# Substitutions in a nanobody against 2-succinylbenzoate–CoA ligase

Starting design: EVQLVESGGGVVQPGRSLRLSCAASGFTFSNYIMHWVRQAPGKGLEWIGNIGRDGTARYNPSLKSLVTISRDDSTNTLYLQMNSLRAEDTAIYYCARDEIGYDGGIYGFYFDSWGKGTLVTVSS

Target, 2-succinylbenzoate–CoA ligase from Gammaproteobacteria (possibly a single domain): MTKAGTLRAIAVRCHNGKLTIVGRLDNLFFSGGEGIQPEEVERVIAAHPAVLQVFIVPVADKEFGHRPVAVMEYDHESVDLSEWVKDKLASFQQPVRWLTLPPELKNGGIKISRQALKEWVQRQQ

Predicted starting complex, target first:
């Protein structure tokens, strides 16, 4: 929770008056007019035991404006998660590509920049 | 710069009423949906309600008989009237600006600016 007086833009969900912070507002992107909060999709994918971390990154698309791409770090071995997510994510949230987090973006435990990930994914197109 | 400043908090006896204010500056207040949110000690954020650009208010169902939200666009001020205060209403009360004006559909609420909060303590 950010202290009062510090600017922080957040996305929240409200259930029966209880607010849950679901992510940063500046991470929100749209795919075909549908809003995607990367953190929500990431939490669903990260629930799989083979996943250490995952980042959802917008990639430009002629038809939809943007589409979600997953950048994955696996615990031991990679696993095909495309079928696993079908009953856990709405179709517009499902990653269209699954990439492996490159070693050069791993900063020895320092937070990975979403901007750096977006730029790296762009170069993989 | 967007600023939201809550005021009107303090110590109040159970059963009494209190009106909180949120003074807004640095933006066109009349264009935004505004929310009241509170946080009791040791608890998460609780939505009190919001008020739309047309003055229509919506409320947390558990609080709607106790609170009224209003706005005065000529003075850029958001209000929260609280009645029949109880010990569990002790909290820091925040006003928040909603960036997109969504009502909690697939996007939920998007709070892009917050006040510092005003403390209300309900104690005998």
């Amino acid at each position: 929770m950010t202290k009062a007086g510090t600017l922080r833009a957040i996305a929240v969900r409200c259930h029966n008056g209880k607010l849950t912070i679901v992510g940063r507002l500046d991470n929100l992107f749209f795919s075909g007019g549908e809003g995607i909060q990367p953190e929500e999709v990431e939490r669903v994918i990260a629930a799989h035991p083979a996943v250490l971390q995952v980042f959802i990154v917008p990639v430009a698309d002629k038809e939809f404006g943007h589409r979600p791409v997953a950048v994955m770090e696996y615990d031991h071995e990679s696993v095909d998660l495309s079928e696993w997510v079908k009953d856990k994510l709405a179709s517009f949230q499902q990653p269209v590509r699954w990439l492996t987090l490159p070693p050069e973006l791993k900063n020895g435990g320092i937070k990975i920049s979403r901007q750096a990930l977006k730029e790296w994914v762009q170069r993989q197109q | 710069e967007v600023q939201l400043v809550e005021s009107g908090g303090g110590v109040v006896q159970p059963g009494r009423s209190l009106r909180l204010s949120c003074a807004a500056s640095g933006f066109t207040f009349s264009n935004y949906i505004m929310h009241w949110v509170r946080q009791a000690p040791g608890k998460g954020l609780e939505w009190i309600g919001n008020i739309g650009r047309d003055g229509t208010a919506r409320y947390n169902p558990s609080l709607k008989s106790l609170v009224t939200i209003s706005r005065d666009d000529s003075t850029n001020t958001l209000y929260l009237q609280m009645n029949s205060l109880r010990a569990e209403d002790t909290a820091i009360y925040y006003c928040a600006r909603d960036e997109i004006g969504y009502d909690g559909g697939i996007y939920g609420f998007y709070f892009d600016s917050w006040g510092k909060g005003t403390l209300v303590t309900v104690s005998s």

The starting design, a 124-residue nanobody, had no well-defined position on the target. All structures and outcomes here came from prediction, and none from the bench. Numbering runs sequentially along each chain, without an antibody scheme.

## Step 1: G108E+F111L

Gly108 and Phe111 lay in the binder's third hypervariable loop, CDR3, with no assignable contacts. G108E+F111L was expected to leave the complex about as stable as before, so the start remained the running best.

Leu111 made a backbone hydrogen bond with target Ile10 and rested against Val12, while Glu108 grazed target Val12 and Arg13. These contacts brought no clear advantage.

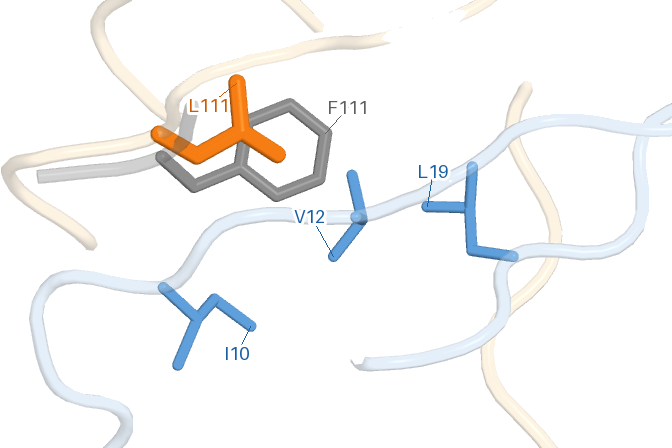
F111L beside target Ile10, Val12 and Leu19, with the old side chain gray, the new one orange and target residues blue. In every panel, a dashed line is a polar contact in that particular model; a bond that most other predictions lack is treated as absent in the text.

## Step 2: Y107A+F111W

The binder was changed by Y107A+F111W, removing one CDR3 ring and enlarging another, neither with known partners. The predicted result was impaired binding, and the start was kept.

The variant could not be placed reliably either, so no contacts explained the decline.

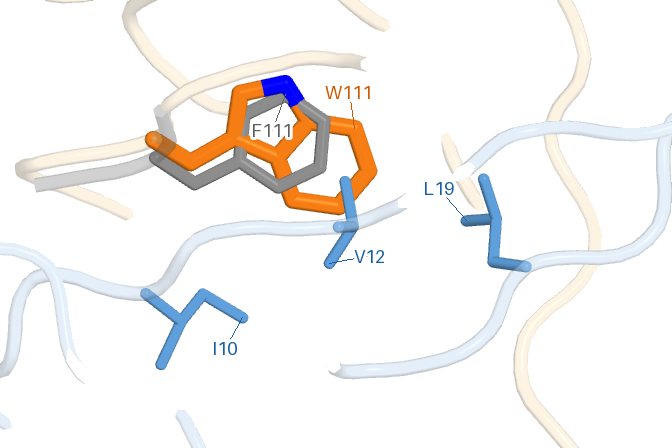
F111W beside target Ile10, Val12 and Leu19.

## Step 3: Y102L+G108E

Y102L+G108E put a leucine and an acid into the still unplaced CDR3. This variant's computed binding was stronger than the start's, and it became the running best.

Leu102 found no lasting partner, and Glu108 only brushed target Val12 and Arg13. The loop, however, now lay along a target strand, with backbone hydrogen bonds from binder Tyr107 to target Cys14 and binder Phe111 to target Ile10. The substitutions may have favored this arrangement indirectly.

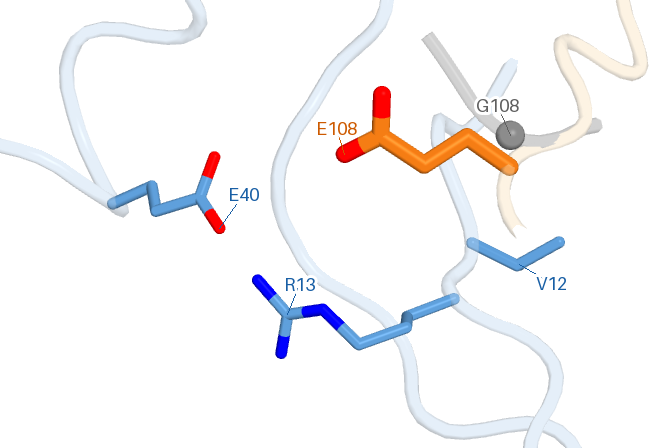
G108E beside target Val12, Arg13 and Glu40.

## Step 4: A57T+F111L

Binder Ala57, in CDR2, had no regular contact, whereas Phe111 bonded to the backbone of target Ile10 and lay against Val12 and Leu19. A57T+F111L was expected to weaken the complex and was dropped.

The binder's position became uncertain. A smaller side chain at 111 may have covered the hydrophobic patch less well in this background, though Thr57 could also have contributed.

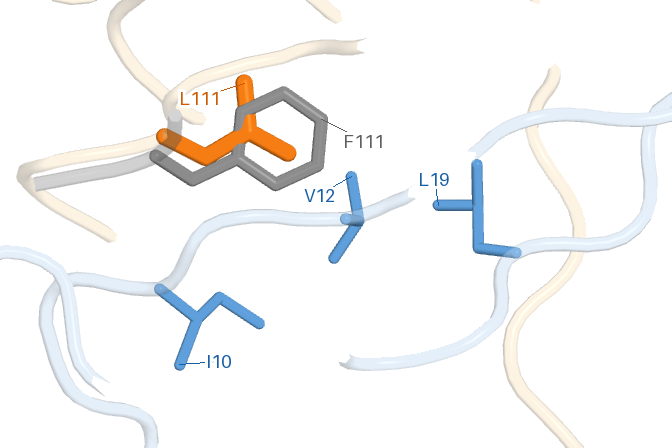
F111L near target Ile10, Val12 and Leu19.

## Step 5: Y107F+E108R

Y107F+E108R removed the hydroxyl from Tyr107, backbone partner of target Cys14, and reversed the charge of Glu108, which skimmed target Val12 and Arg13. A large enhancement of predicted binding followed, giving a new running best.

Phe107 kept the backbone bond, and Arg108 formed a salt bridge with target Glu40 despite the nearby positive charge of Arg13. Binder Leu102 now met target Leu28 and Phe30, and framework Leu45 met target Ile21. The salt bridge plausibly anchored the loop, although neither substitution was tested alone.

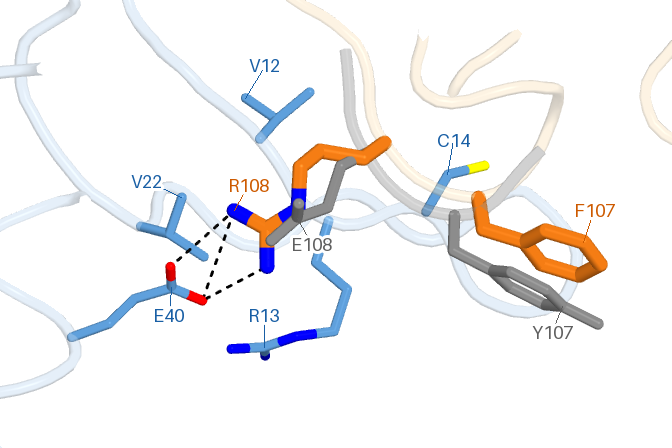
Y107F+E108R with target Val12, Arg13, Cys14, Val22 and Glu40.

## Step 6: R108E+F111L

R108E+F111L replaced the arginine paired with target Glu40 and the ring covering target Ile10, Val12 and Leu19. Modelled binding was far weaker than that of the running best, which stayed.

No dependable pose remained. Glutamate would forfeit the salt bridge and might repel Glu40, but its effect could not be separated from that of Leu111.

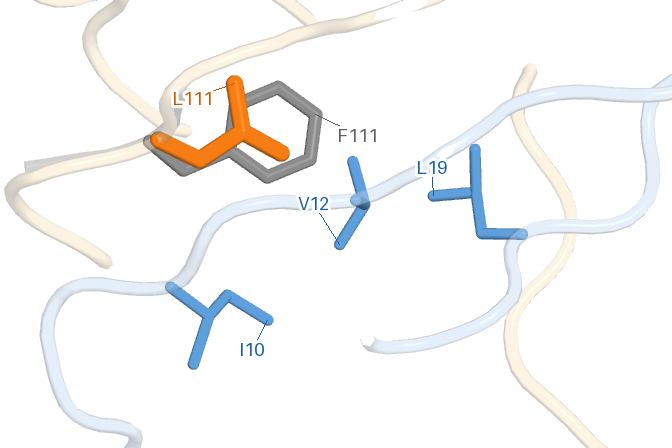
F111L with target Ile10, Val12 and Leu19.

## Step 7: G101S+D103G+F107Y+F111L

Binder Gly101 and Asp103 had no persistent contacts, Phe107 bonded to the backbone of target Cys14, and Phe111 covered target Ile10, Val12 and Leu19. The four substitutions were expected to strengthen the complex, and all were carried forward.

Tyr107 and Leu111 preserved the backbone bonds, though Leu111's packing shrank to target Val12. Binder Leu102 reached target Leu25 as binder Glu99 left it. Ser101 and Gly103 made no steady contacts, so altered loop shape or charge may have helped. Leu111 was tolerated here, without evidence that it caused the gain.

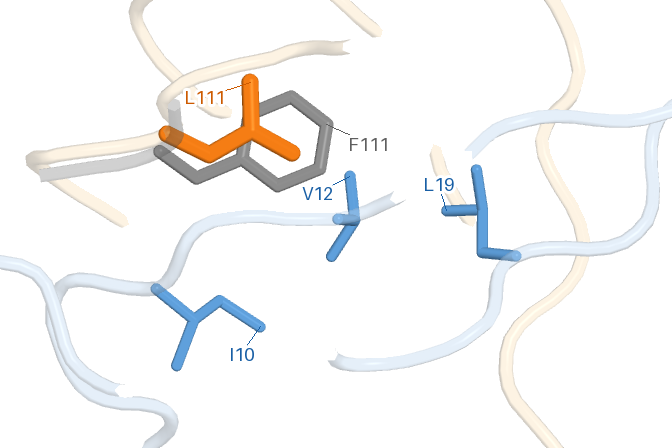
F111L alongside target Ile10, Val12 and Leu19.

## Step 8: F109S+Y110L

F109S+Y110L removed two CDR3 rings. Phe109 had bonded to the backbone of target Val12 and nestled among Val12, Cys14 and Leu19, while Tyr110 lay against target Ala11, Leu25 and Leu28. Predicted binding was severely impaired, and the pair was discarded.

The binder lost its defined placement. Neighbors in a strand point opposite ways, so these substitutions probably reduced hydrophobic packing on both faces at once.

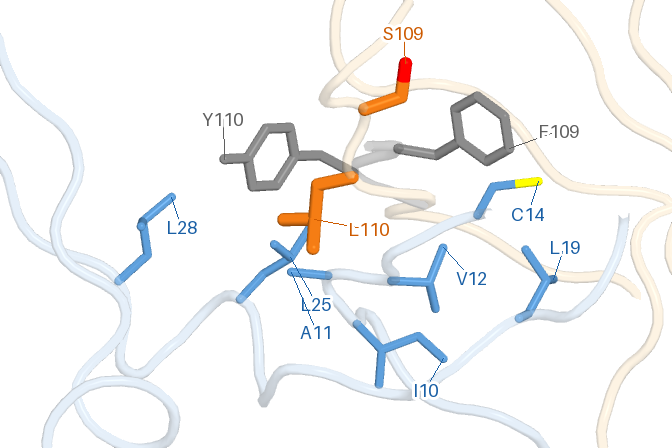
F109S+Y110L laid onto the earlier design's pose, with target Ile10, Ala11, Val12, Cys14, Leu19, Leu25 and Leu28.

## Step 9: I106P+R108I

I106P+R108I altered Ile106, in glancing contact with target Cys14, and Arg108, the partner of target Glu40. This variant's computed binding was weaker than that of the running best, and it was set aside.

Pro106 still grazed Cys14, while Ile108 only brushed target Val12 and Arg13. Loss of the salt bridge was the likeliest cause, though proline may also have constrained the loop.

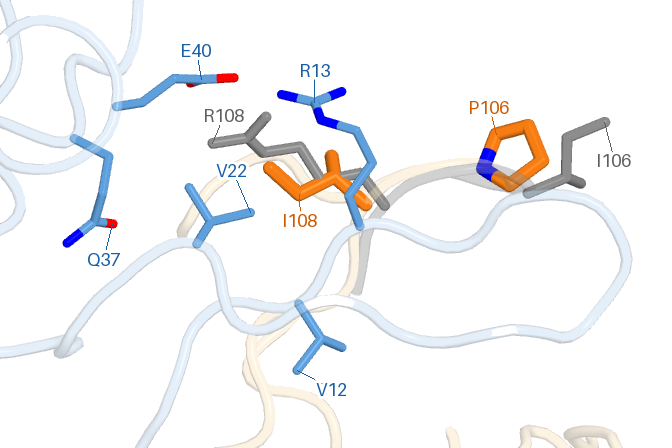
I106P+R108I with target Val12, Arg13, Val22, Gln37 and Glu40.

## Step 10: L102F+F109L

Binder Leu102 touched target Leu25, Leu28 and Phe30, and Phe109 touched target Val12, Cys14 and Leu19. Swapping their side chains through L102F+F109L was expected to weaken the complex greatly, so the running best stood.

No clear pose emerged. Composition was unchanged, which suggested that side-chain size and shape mattered beyond overall hydrophobicity.

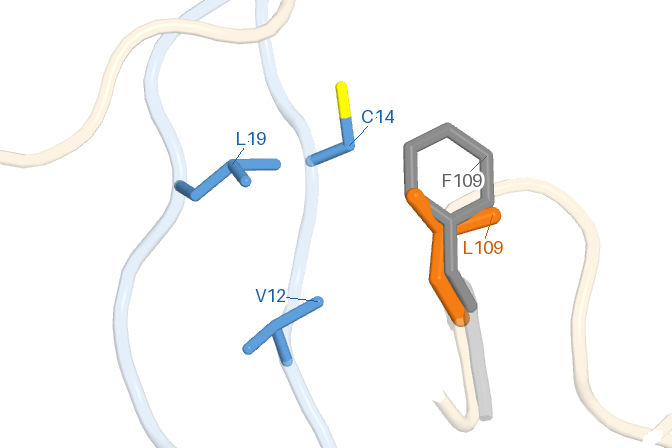
F109L beside target Val12, Cys14 and Leu19.

## Step 11: L102F+Y110D

L102F+Y110D changed two binder residues that shared target Leu25 and Leu28, with Leu102 also reaching Phe30 and Tyr110 reaching Ala11. A large predicted impairment followed, and neither substitution was kept.

Phe102 held Leu28 and Phe30 but lost Leu25, and Asp110 retained only Leu25. A new hydrogen bond from binder Arg108 to target Gln37 did not compensate. A short, charged side chain was probably a poor match for this nonpolar surface.

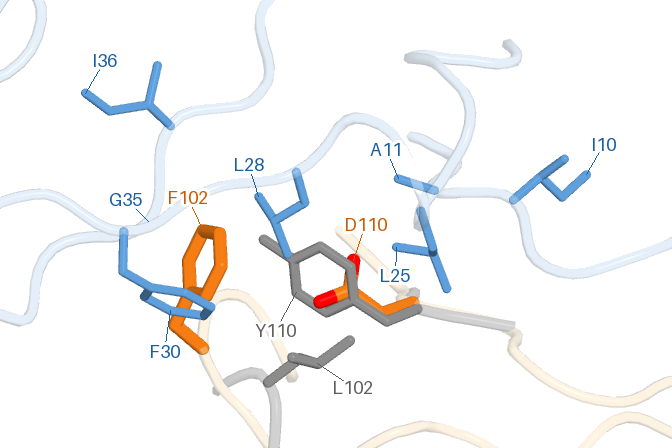
L102F+Y110D with target Ile10, Ala11, Leu25, Leu28, Phe30, Gly35 and Ile36.

## Step 12: L102F+I106L+Y110I+D112G

These substitutions replaced Leu102 and Tyr110, both on target Leu25 and Leu28, along with Ile106, which skimmed target Cys14, and Asp112, which skimmed target Ala9 and Leu25. Modelled binding fell far below that of the running best, which was retained.

The variant had no settled position. Branched isoleucine may have failed to replace the broad ring at 110, but four simultaneous changes obscured the cause.

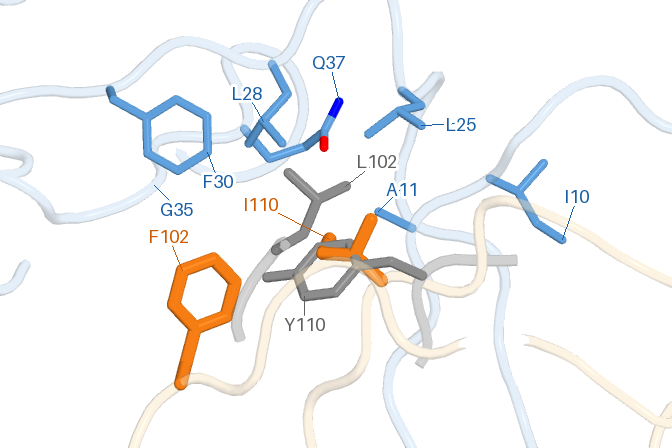
L102F+Y110I with target Ile10, Ala11, Leu25, Leu28, Phe30, Gly35 and Gln37.

## Step 13: F109M+D112P

Binder Phe109 sat among target Val12, Cys14 and Leu19, while Asp112 lightly met target Ala9 and Leu25. F109M+D112P was expected to weaken the complex sharply and was dropped.

Contacts could no longer be assigned. Flexible methionine may have filled the ring's space poorly, or proline may have distorted the backbone next to the paired strand.

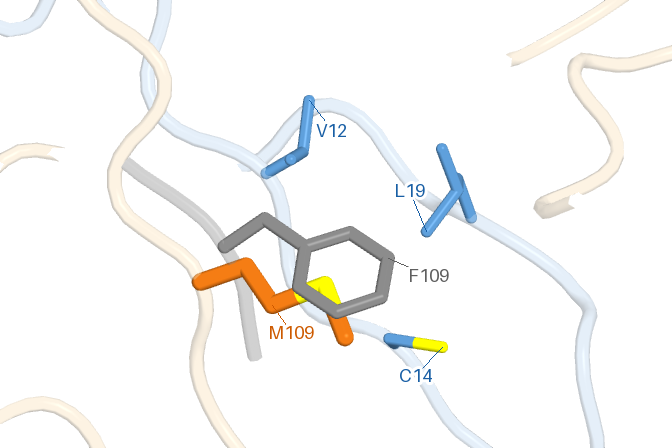
F109M beside target Val12, Cys14 and Leu19.

## Step 14: I100G+Y107H+R108A+Y110F

The binder was changed at Ile100, which had no stable partner, and at Tyr107, Arg108 and Tyr110, which engaged target Cys14, Glu40 and the Ala11, Leu25 and Leu28 patch, respectively. Predicted binding suffered heavily, and the running best stayed.

The pose became unreliable. Alanine could not form the salt bridge, a likely cost, and glycine may have loosened the loop.

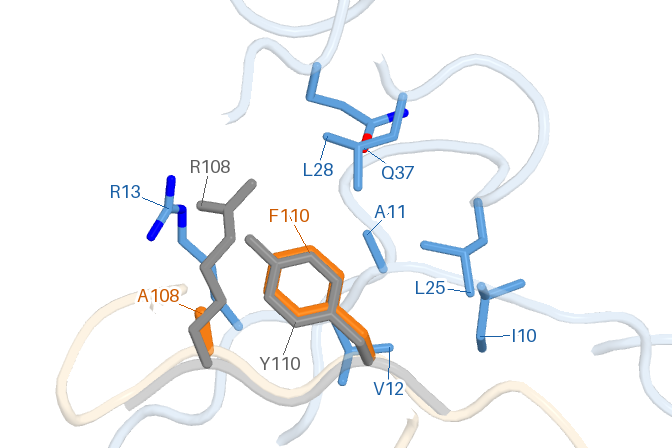
R108A+Y110F with target Ile10, Ala11, Val12, Arg13, Leu25, Leu28 and Gln37.

## Step 15: R53Q+I106D+R108A+Y110F

This variant replaced CDR2's Arg53, which made no consistent contact, and Ile106, at the edge of target Cys14, together with the salt-bridging Arg108 and the packed Tyr110. Its computed binding was much weaker than that of the running best, and it was not kept.

Again the binder could not be placed with confidence. R108A+Y110F, shared with step 14, was a plausible cause, although the role of the tyrosine hydroxyl remained unresolved.

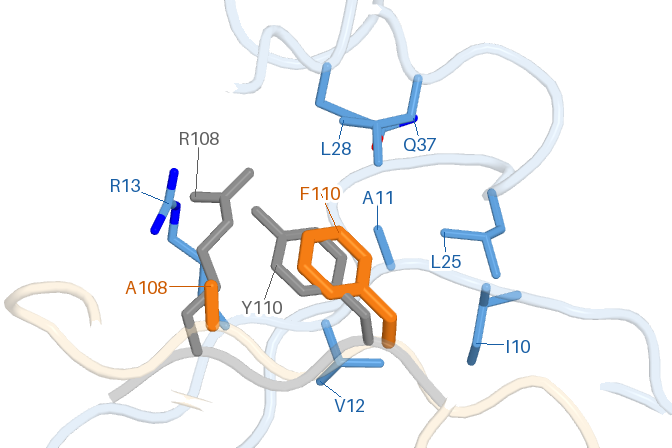
R108A+Y110F near target Ile10, Ala11, Val12, Arg13, Leu25, Leu28 and Gln37.

## Step 16: L102Q+F109M+Y110S+D112I

Binder Leu102 and Tyr110 covered the patch around target Leu25 and Leu28, Phe109 covered the one around target Val12 and Leu19, and Asp112 was peripheral. L102Q+F109M+Y110S+D112I was expected to weaken the complex greatly and was discarded.

No trustworthy pose was found. Polar glutamine and serine, with both rings gone, probably left too little hydrophobic surface to seat the loop.

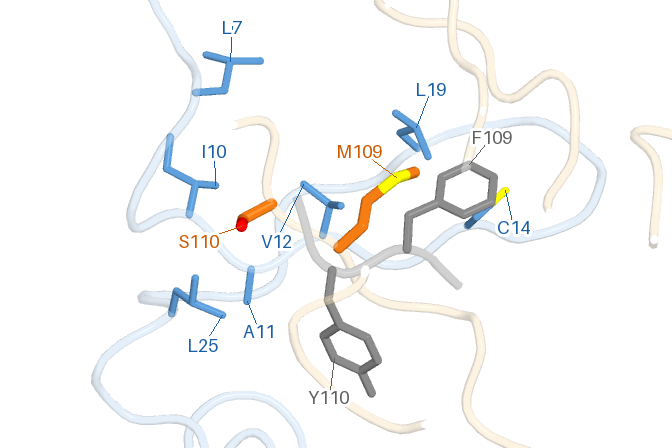
F109M+Y110S with target Leu7, Ile10, Ala11, Val12, Cys14, Leu19 and Leu25.

## The final design

The overall best came from step 7: EVQLVESGGGVVQPGRSLRLSCAASGFTFSNYIMHWVRQAPGKGLEWIGNIGRDGTARYNPSLKSLVTISRDDSTNTLYLQMNSLRAEDTAIYYCARDEISLGGGIYRFYLDSWGKGTLVTVSS

It carried G101S+Y102L+D103G+G108R+F111L, and its predicted binding was far stronger than the start's, with moderate confidence in the interface.

Alongside CDR3, the unchanged framework contributed broadly. Binder Val37, Leu45 and Trp47 gathered around target Leu19, with backbone hydrogen bonds from Leu45 to target Leu19 and Trp47 to target Gly17. Binder Tyr94 and Trp114 lay against target Leu7, and Trp114 also bonded to the backbone of target Arg8.

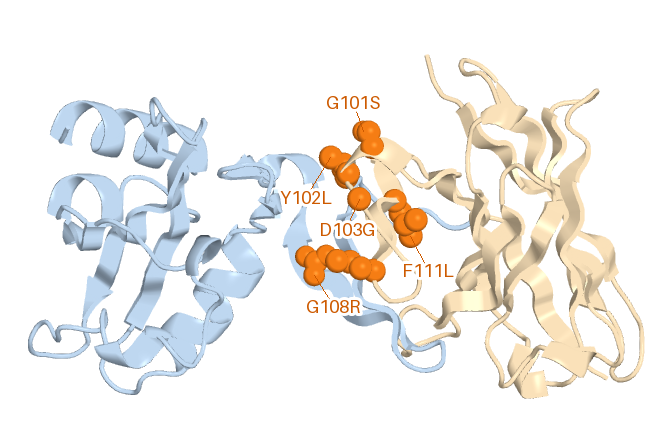
The whole final complex, with the target pale blue, the binder pale orange and side chains that differ from the start as orange spheres.

## What this target wants

The predictions favor a CDR3 that pairs with the target's strand, binder positions 107, 109 and 111 bonding through their backbones to target Cys14, Val12 and Ile10, supported by a hydrophobic framework face. Tyrosine or phenylalanine served at 107. Phenylalanine or leucine served at 111, though leucine accompanied a gain in only one background.

The favored binder side chains are phenylalanine at 109 against target Val12, Cys14 and Leu19, tyrosine at 110 against Ala11, Leu25 and Leu28, and leucine at 102 against Leu25, Leu28 and Phe30. At 108, a long, positive arginine reaches target Glu40.

The predictions disfavor losing that arginine, removing the rings at 109 and 110, or placing polar residues on the hydrophobic patches. Even conservative replacements at 102, 109 and 110 of the final design accompanied large losses. Because every step combined substitutions, these preferences for individual positions remain inferences.